The target was the competence/damage-inducible protein CinA C-terminal domain protein from Spirochaetales.

Target sequence: MAKAEILVERLKAAGKFLAAAESCTAGMAADMIARVPGASAVFWGSFVTYTLDAKMKMLGVSRECLQKHGAVSRETACAMAQGALEKSGADFAFSVTGLAGPDGDGSPNPVGLVWIGLARQGIEARAACFHFTGDRNEVRQRAAETAIEELLKYIESTLEKTQQ

Starting minibinder sequence: MRTYENITLEEAKEYASEGDYVAYRLYQDEDTGNYIIDLYDEDGELKLRVILSVEEDEAEKIFLELIKFLMQ

The two are predicted to dock like this:
Amino acid sequence: MAKAEILVERLKAAGKFLAAAESCTAGMAADMIARVPGASAVFWGSFVTYTLDAKMKMLGVSRECLQKHGAVSRETACAMAQGALEKSGADFAFSVTGLAGPDGDGSPNPVGLVWIGLARQGIEARAACFHFTGDRNEVRQRAAETAIEELLKYIESTLEKTQQ
Amino acid sequence: MRTYENITLEEAKEYASEGDYVAYRLYQDEDTGNYIIDLYDEDGELKLRVILSVEEDEAEKIFLELIKFLMQ
């Protein structure tokens, strides 16, 4: 069973909603979720915040955070996920921000580096860092797939603790 | 899969050099507080795990250094 199908099934069973915040994946993760029949019962939507200004205006990521840490950072991924959670009112949110290439952004971060943030109501957002090999679109594809997998792991851990 | 604990960055570079990987993951284990670097092959199989008992900033630095080394 594909990870997106499992994600939708788990959220449906729990009566929960998710929201996304996407940068380099530009709606690819949202599309993977939306392809699943019944996704409208669990998928609030996605914020495609491709530019720094979009991150600030749509998700409330601070200018200070972007200036100090850059768009591809743990801090920005957390702020994006938290912003998506707050703006949507969803139960869970994920974020994806990274360097798909072929060029870097002038920072020490290597091309292929992606931060994935995770958030839920009442808990401080957290993030994991990934590096993917491949060309620009392979990095985008792997990042979107991985964000879905990471959210599924986060949700399953959260729901298991609630049931016990 | 191979798992290493309490190794140096240079040892991690050596061990990781013996394989080909397409994805790398850095995260914190909630139970232990340790940082974990996982390396995956093209089939999505976890091939190498390094467990780090260091602070977050140091773990991120080690992760970036390992990636840069393996990209050469």

Every effect reported here rests on how a structure prediction model scored the interface, so structures and outcomes alike were computed, not measured.

## Variant 1: R25L

Arg25, on the binder's second strand, lay against target Phe130 and formed a salt bridge with target Glu150, close to the like-charged Lys153. With leucine there, the variant scored far below the starting design. The model could not place it reliably, leaving open whether the lost charge or leucine's branched shape was responsible.

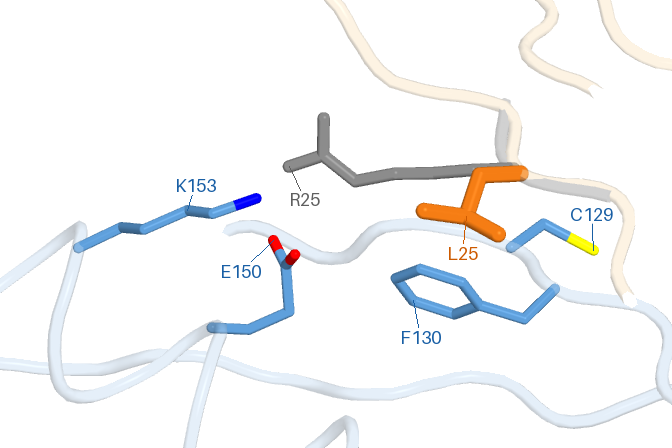
R25L near target Phe130, Glu150 and Lys153, with the old side chain in gray, the new one in orange and target residues in blue. Dashes in these pictures mark polar contacts in a single prediction; the description keeps to bonds found in a majority of the models.

## Variant 2: F63V

This mutation shrank Phe63, which reached from the binder's second helix to target Cys129 and Phe130. It came out far behind in the prediction. No dependable arrangement emerged, but valine was probably too short to fill the ring's place.

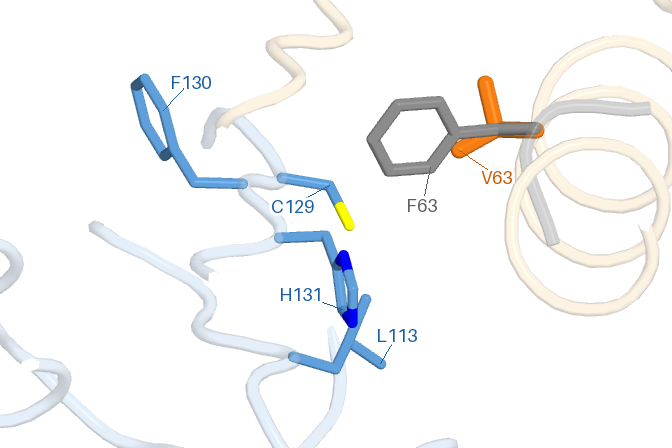
F63V beside target Leu113, Cys129, Phe130 and His131.

## Variant 3: L64Y

Binder Leu64, resting on target Leu113, became tyrosine. The variant scored below the start. Tyr64 kept that contact and hydrogen-bonded to target Asn109, but binder Lys68 lost its bond to the backbone of target Pro108, and binder Glu30 stopped packing against target Arg126. The larger ring may have shifted the binder.

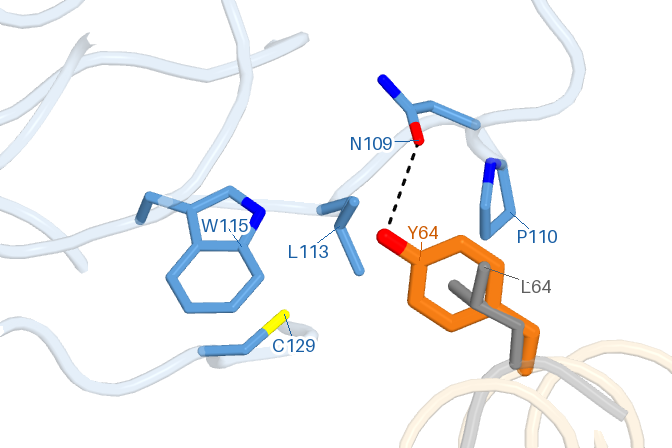
L64Y with target Asn109, Pro110 and Leu113.

## Variant 4: L26K

Lysine replaced binder Leu26, which touched target Cys129 and shared a backbone hydrogen bond with it. The prediction put this variant behind the start. Its position on the target was uncertain, though a charge plausibly suited this nonpolar contact poorly.

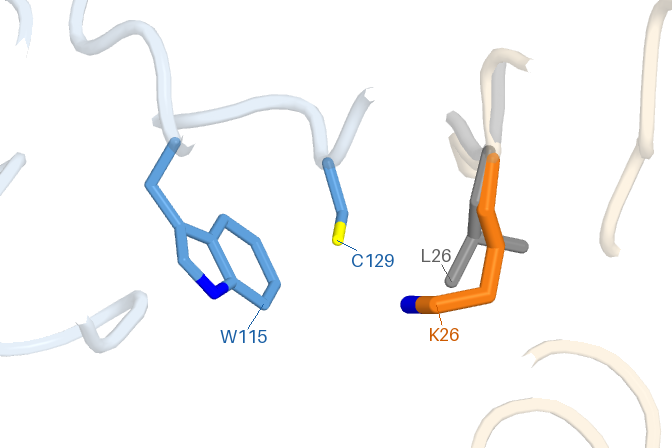
L26K next to target Trp115 and Cys129.

## Variant 5: E60P

Glu60, in the binder's second helix, paired with the charge of target Arg74 and leaned on target Trp115. Proline in its place scored below the start and gave no trustworthy complex. It carries no charge and cannot donate a backbone hydrogen bond, so it may have disturbed the helix as well as removing the salt bridge.

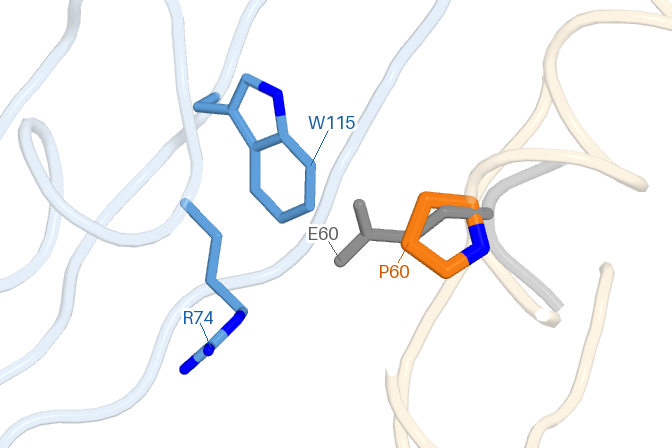
E60P near target Arg74 and Trp115.

## Variant 6: Y24R

Binder Tyr24 lay against target His131, and their backbones were hydrogen-bonded. Changing it to arginine brought the variant out far ahead in the prediction, and it became the working design. Arg24 preserved both contacts and added another hydrogen bond to His131. That bond may have helped, although relief from an awkward aromatic ring could also explain the gain.

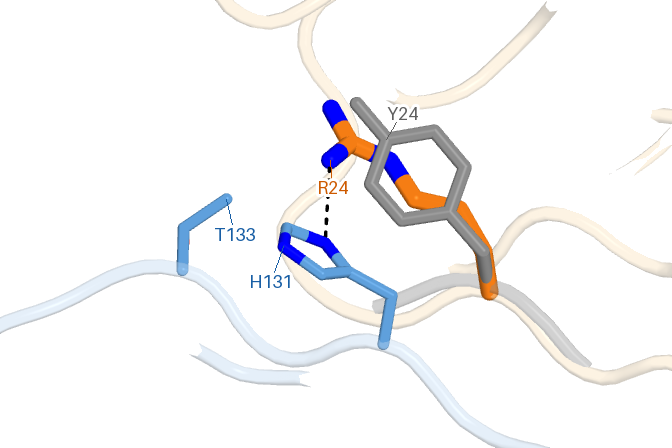
Y24R alongside target His131 and Thr133.

## Variant 7: R24Y and R25A

Binder Arg24, on target His131, reverted to tyrosine, while binder Arg25, on target Phe130 and Glu150, became alanine. The pair scored far below the working design. Ala25 still touched Phe130, but the salt bridge and the extra bond to His131 were gone. Undoing Y24R could have been enough to cause the drop, so alanine could not be blamed separately.

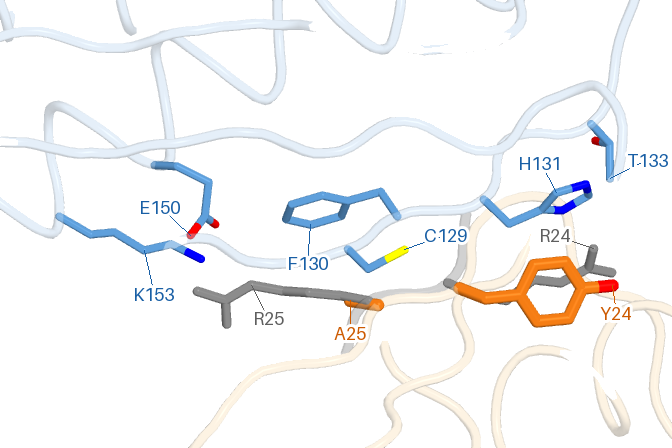
R24Y and R25A with target Phe130, His131 and Glu150.

## Variant 8: R25D

Aspartate reversed the charge of binder Arg25, the partner of target Glu150 and Phe130. This variant fell far behind in the prediction and lacked a reliable placement. A short acidic side chain may have been repelled by Glu150 while offering little to the aromatic ring.

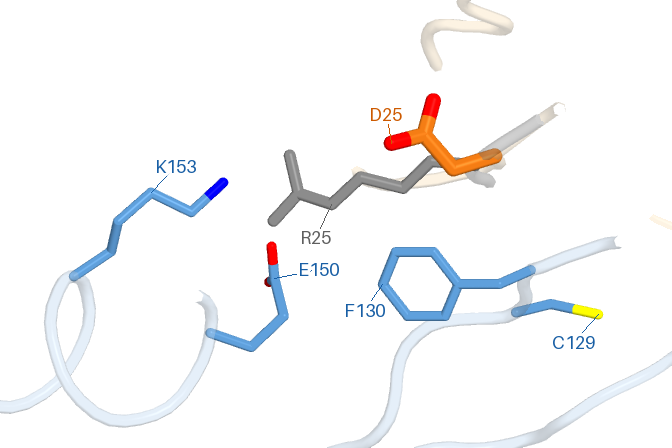
R25D near target Phe130, Glu150 and Lys153.

## Variant 9: A23Y and E60Y

Tyrosines replaced binder Ala23, which touched target Phe132, and binder Glu60, which met target Arg74 and Trp115. Together they scored far below the working design. Both aromatic contacts survived, and Tyr60 gained a hydrogen bond to target Asn109, but the Arg74 salt bridge disappeared. That loss, or added bulk at either site, could have been the cause.

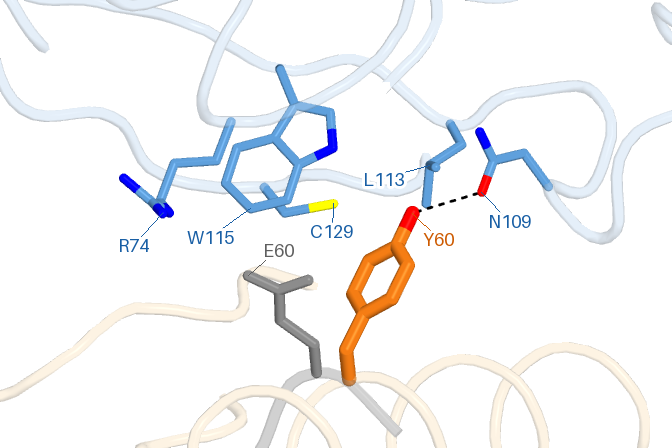
E60Y among target Arg74, Asn109 and Trp115.

## Variant 10: L26W

Binder Leu26, joined to target Cys129 through the backbone, was enlarged to tryptophan. The result came out far behind in the prediction. Trp26 kept the bond and packed against target Cys129 and Trp115, but binder Glu60 lost both Arg74 and Trp115, and binder Glu56 no longer lay against Arg74. The big ring apparently made its contacts at its neighbours' expense.

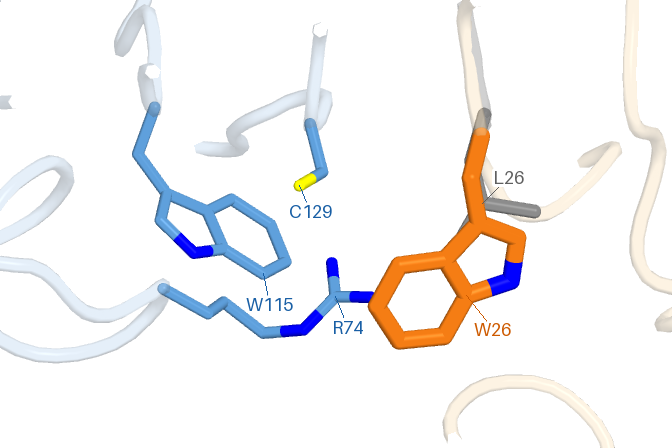
L26W with target Arg74, Trp115 and Cys129.

## Variant 11: R25Y

Here tyrosine took the place of binder Arg25 beside target Phe130 and Glu150. The variant scored below the working design. Tyr25 retained the Phe130 contact without the salt bridge, suggesting that a bulky side chain was a poor fit here unless it also brought a favourable charge.

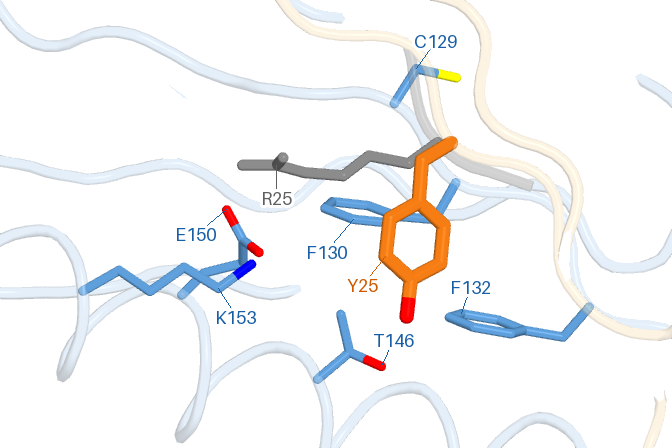
R25Y beside target Phe130, Phe132, Thr146 and Glu150.

## Variant 12: F63R

Binder Phe63, seated by target Cys129, was exchanged for arginine. The prediction left this variant far behind, with no convincing binding arrangement. Since neither a small hydrophobic residue nor a long charged one had served, the site probably needed both size and nonpolar character.

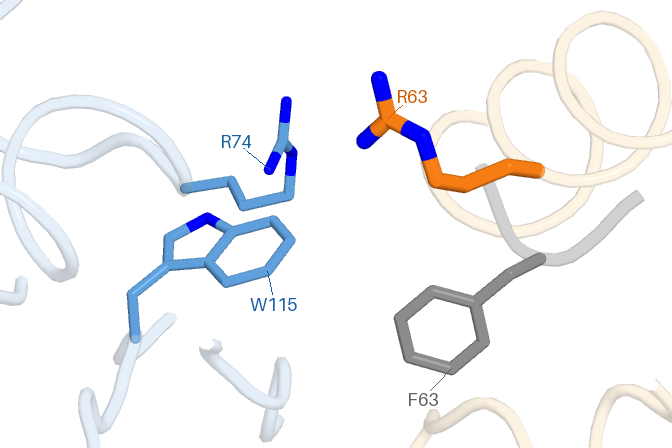
F63R with target Arg74 and Trp115, the old binder superimposed on the new pose.

## Variant 13: A23E

Glutamate replaced binder Ala23, the small strand residue against target Phe132. This variant scored above the working design and took over that role, carrying Y24R with it. Glu23 held on to Phe132 and formed a salt bridge with target Arg142, which binder Val22 ceased to touch. The charge pair likely outweighed the lost packing.

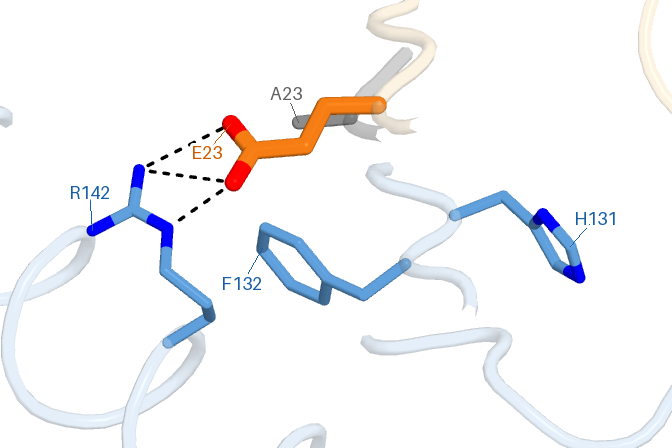
A23E near target His131, Phe132 and Arg142.

## Variant 14: E56D

Glu56, on the binder's second helix, lay against target Arg74 and formed a salt bridge with it. Shortening it to aspartate put the variant far behind in the prediction. The complex was too uncertain to interpret, and the contacts did not explain so large a response to one carbon less.

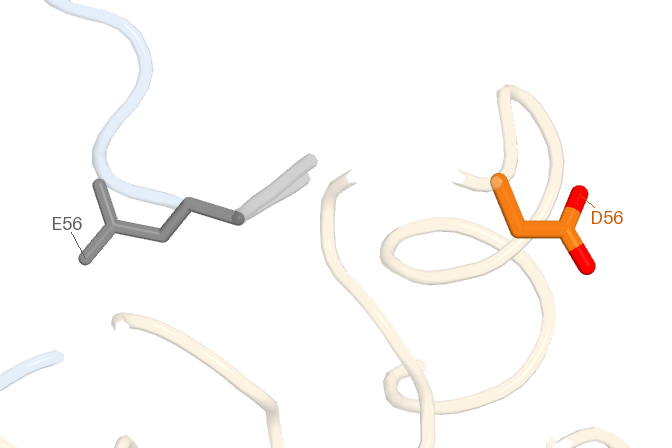
E56D with the old binder superimposed on the new pose and no target residue near enough to draw.

## Variant 15: E23S and I67H

Serine replaced binder Glu23, on target Phe132 and Arg142, and histidine replaced binder Ile67, on target Pro110 and His131. The combination scored far below the working design and could not be positioned with confidence. Losing the charge pair, making a nonpolar contact more polar, or both might have been responsible.

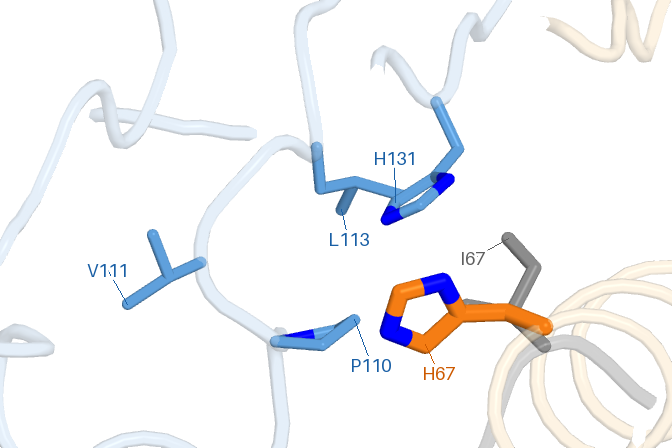
I67H among target Pro110, Val111, Leu113 and His131.

## Variant 16: E23A and R25A

Binder Glu23 and Arg25, paired with target Arg142 and Glu150 respectively, both became alanine. The variant scored about level with the working design, which was retained. Both salt bridges vanished, yet the alanines still touched target Phe132 and Phe130, and binder Val22 regained Arg142. Arg25's salt bridge therefore seemed dispensable in this setting, and the earlier single mutations there may have suffered more from what they introduced than from what they removed.

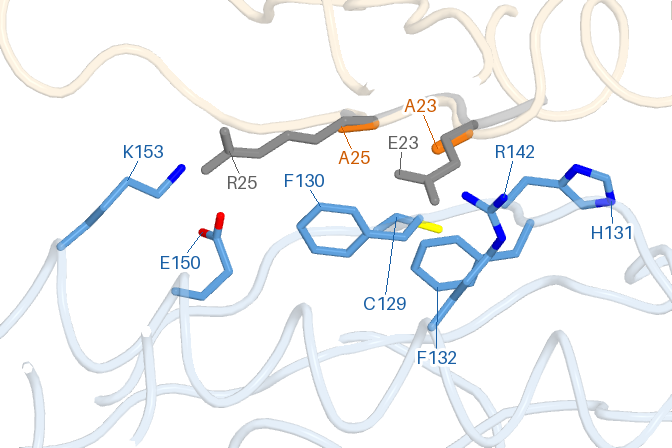
E23A and R25A with target Phe130, Phe132, Arg142 and Glu150.

## Variant 17: E60I and K68V

Binder Glu60, on target Arg74 and Trp115, became isoleucine, and binder Lys68, bonded to the backbone of target Pro108, became valine. This pair came out behind in the prediction. Ile60 kept only Trp115, Val68 merely grazed target Pro110, and binder Glu30 lost its salt bridge to target Lys161. The missing polar contacts probably mattered, though the two mutations' effects could not be separated.

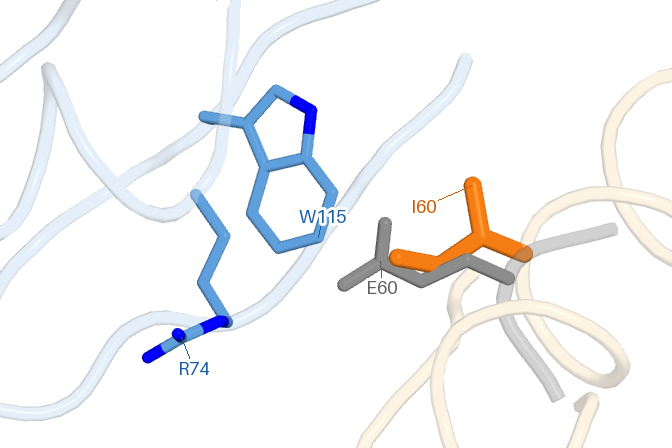
E60I beside target Arg74 and Trp115.

## Variant 18: R25E

Binder Arg25, still against target Phe130 and Glu150, was switched to glutamate. The variant scored below the working design. Glu25 reached Phe130 but set its negative charge near Glu150, presumably creating a repulsion that alanine had avoided.

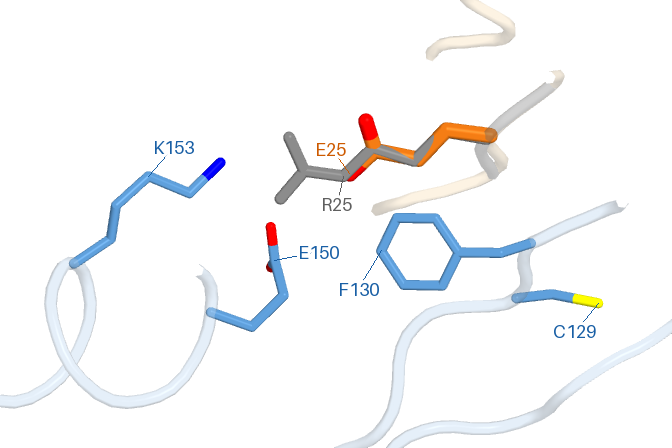
R25E near target Phe130, Glu150 and Lys153.

## Variant 19: R24V and E56A

Valine replaced binder Arg24, which touched and hydrogen-bonded to target His131, and alanine replaced binder Glu56, a partner of target Arg74. The variant came out ahead in the prediction, and both mutations were kept. Val24 retained only the backbone bond and Ala56 scarcely reached Arg74, while binder Phe63 gained packing against target Leu113 and Phe130. Valine's preference for strands or a better-seated helix may have helped, but neither mutation was tested alone.

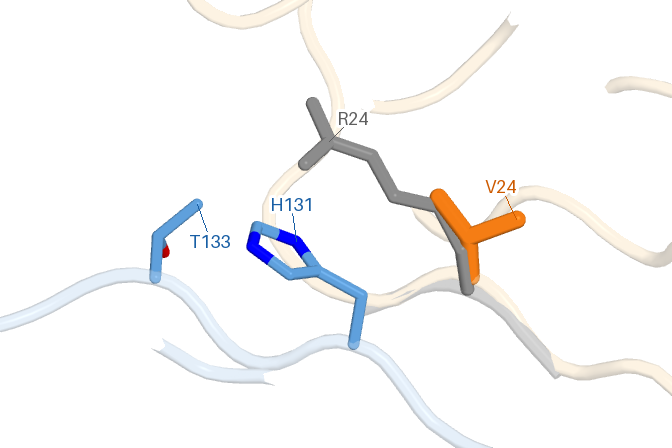
R24V alongside target His131 and Thr133.

## What the predictions favoured

Variant 19 was the best overall, combining A23E, Y24V and E56A. It scored far above the start, and its interface was predicted with confidence.

Final sequence: MRTYENITLEEAKEYASEGDYVEVRLYQDEDTGNYIIDLYDEDGELKLRVILSVEADEAEKIFLELIKFLMQ

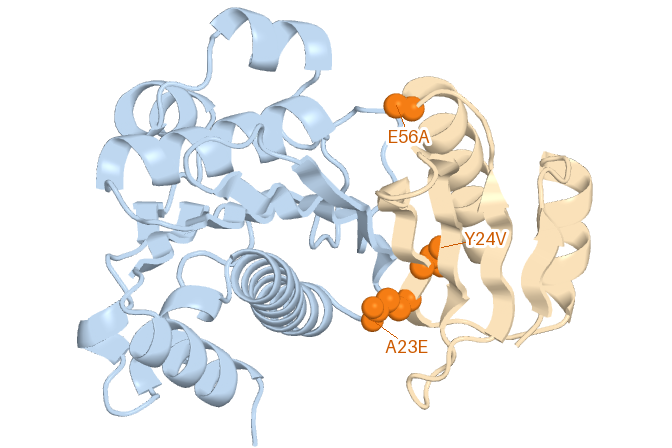
The final complex, with the target in pale blue, the binder in pale orange and side chains that differ from the start as orange spheres.

The predictions favoured a binder strand paired with the target's, with backbone hydrogen bonds from binder positions 22, 24 and 26 to target Thr133, His131 and Cys129. Along that strand they preferred glutamate at 23, facing target Arg142, valine or arginine over tyrosine at 24, and a moderately sized hydrophobic leucine at 26. Position 25 accepted arginine or, in one combination, alanine, whereas acidic residues, leucine and tyrosine scored lower.

On the binder's helix, the favoured designs set a nonpolar face of Phe63, Leu64, Ile67 and Met71 over target Pro110, Leu113 and Cys129 through His131. Binder Glu60 and Lys68 flanked it with polar contacts to target Arg74 and the Pro108 backbone, while position 56 could do without a salt bridge. The predictions argued against shrinking or charging Phe63, replacing Glu60, placing aspartate at 56 or lysine at 26, and adding large rings at 26 or 64, where new contacts came at the cost of existing ones.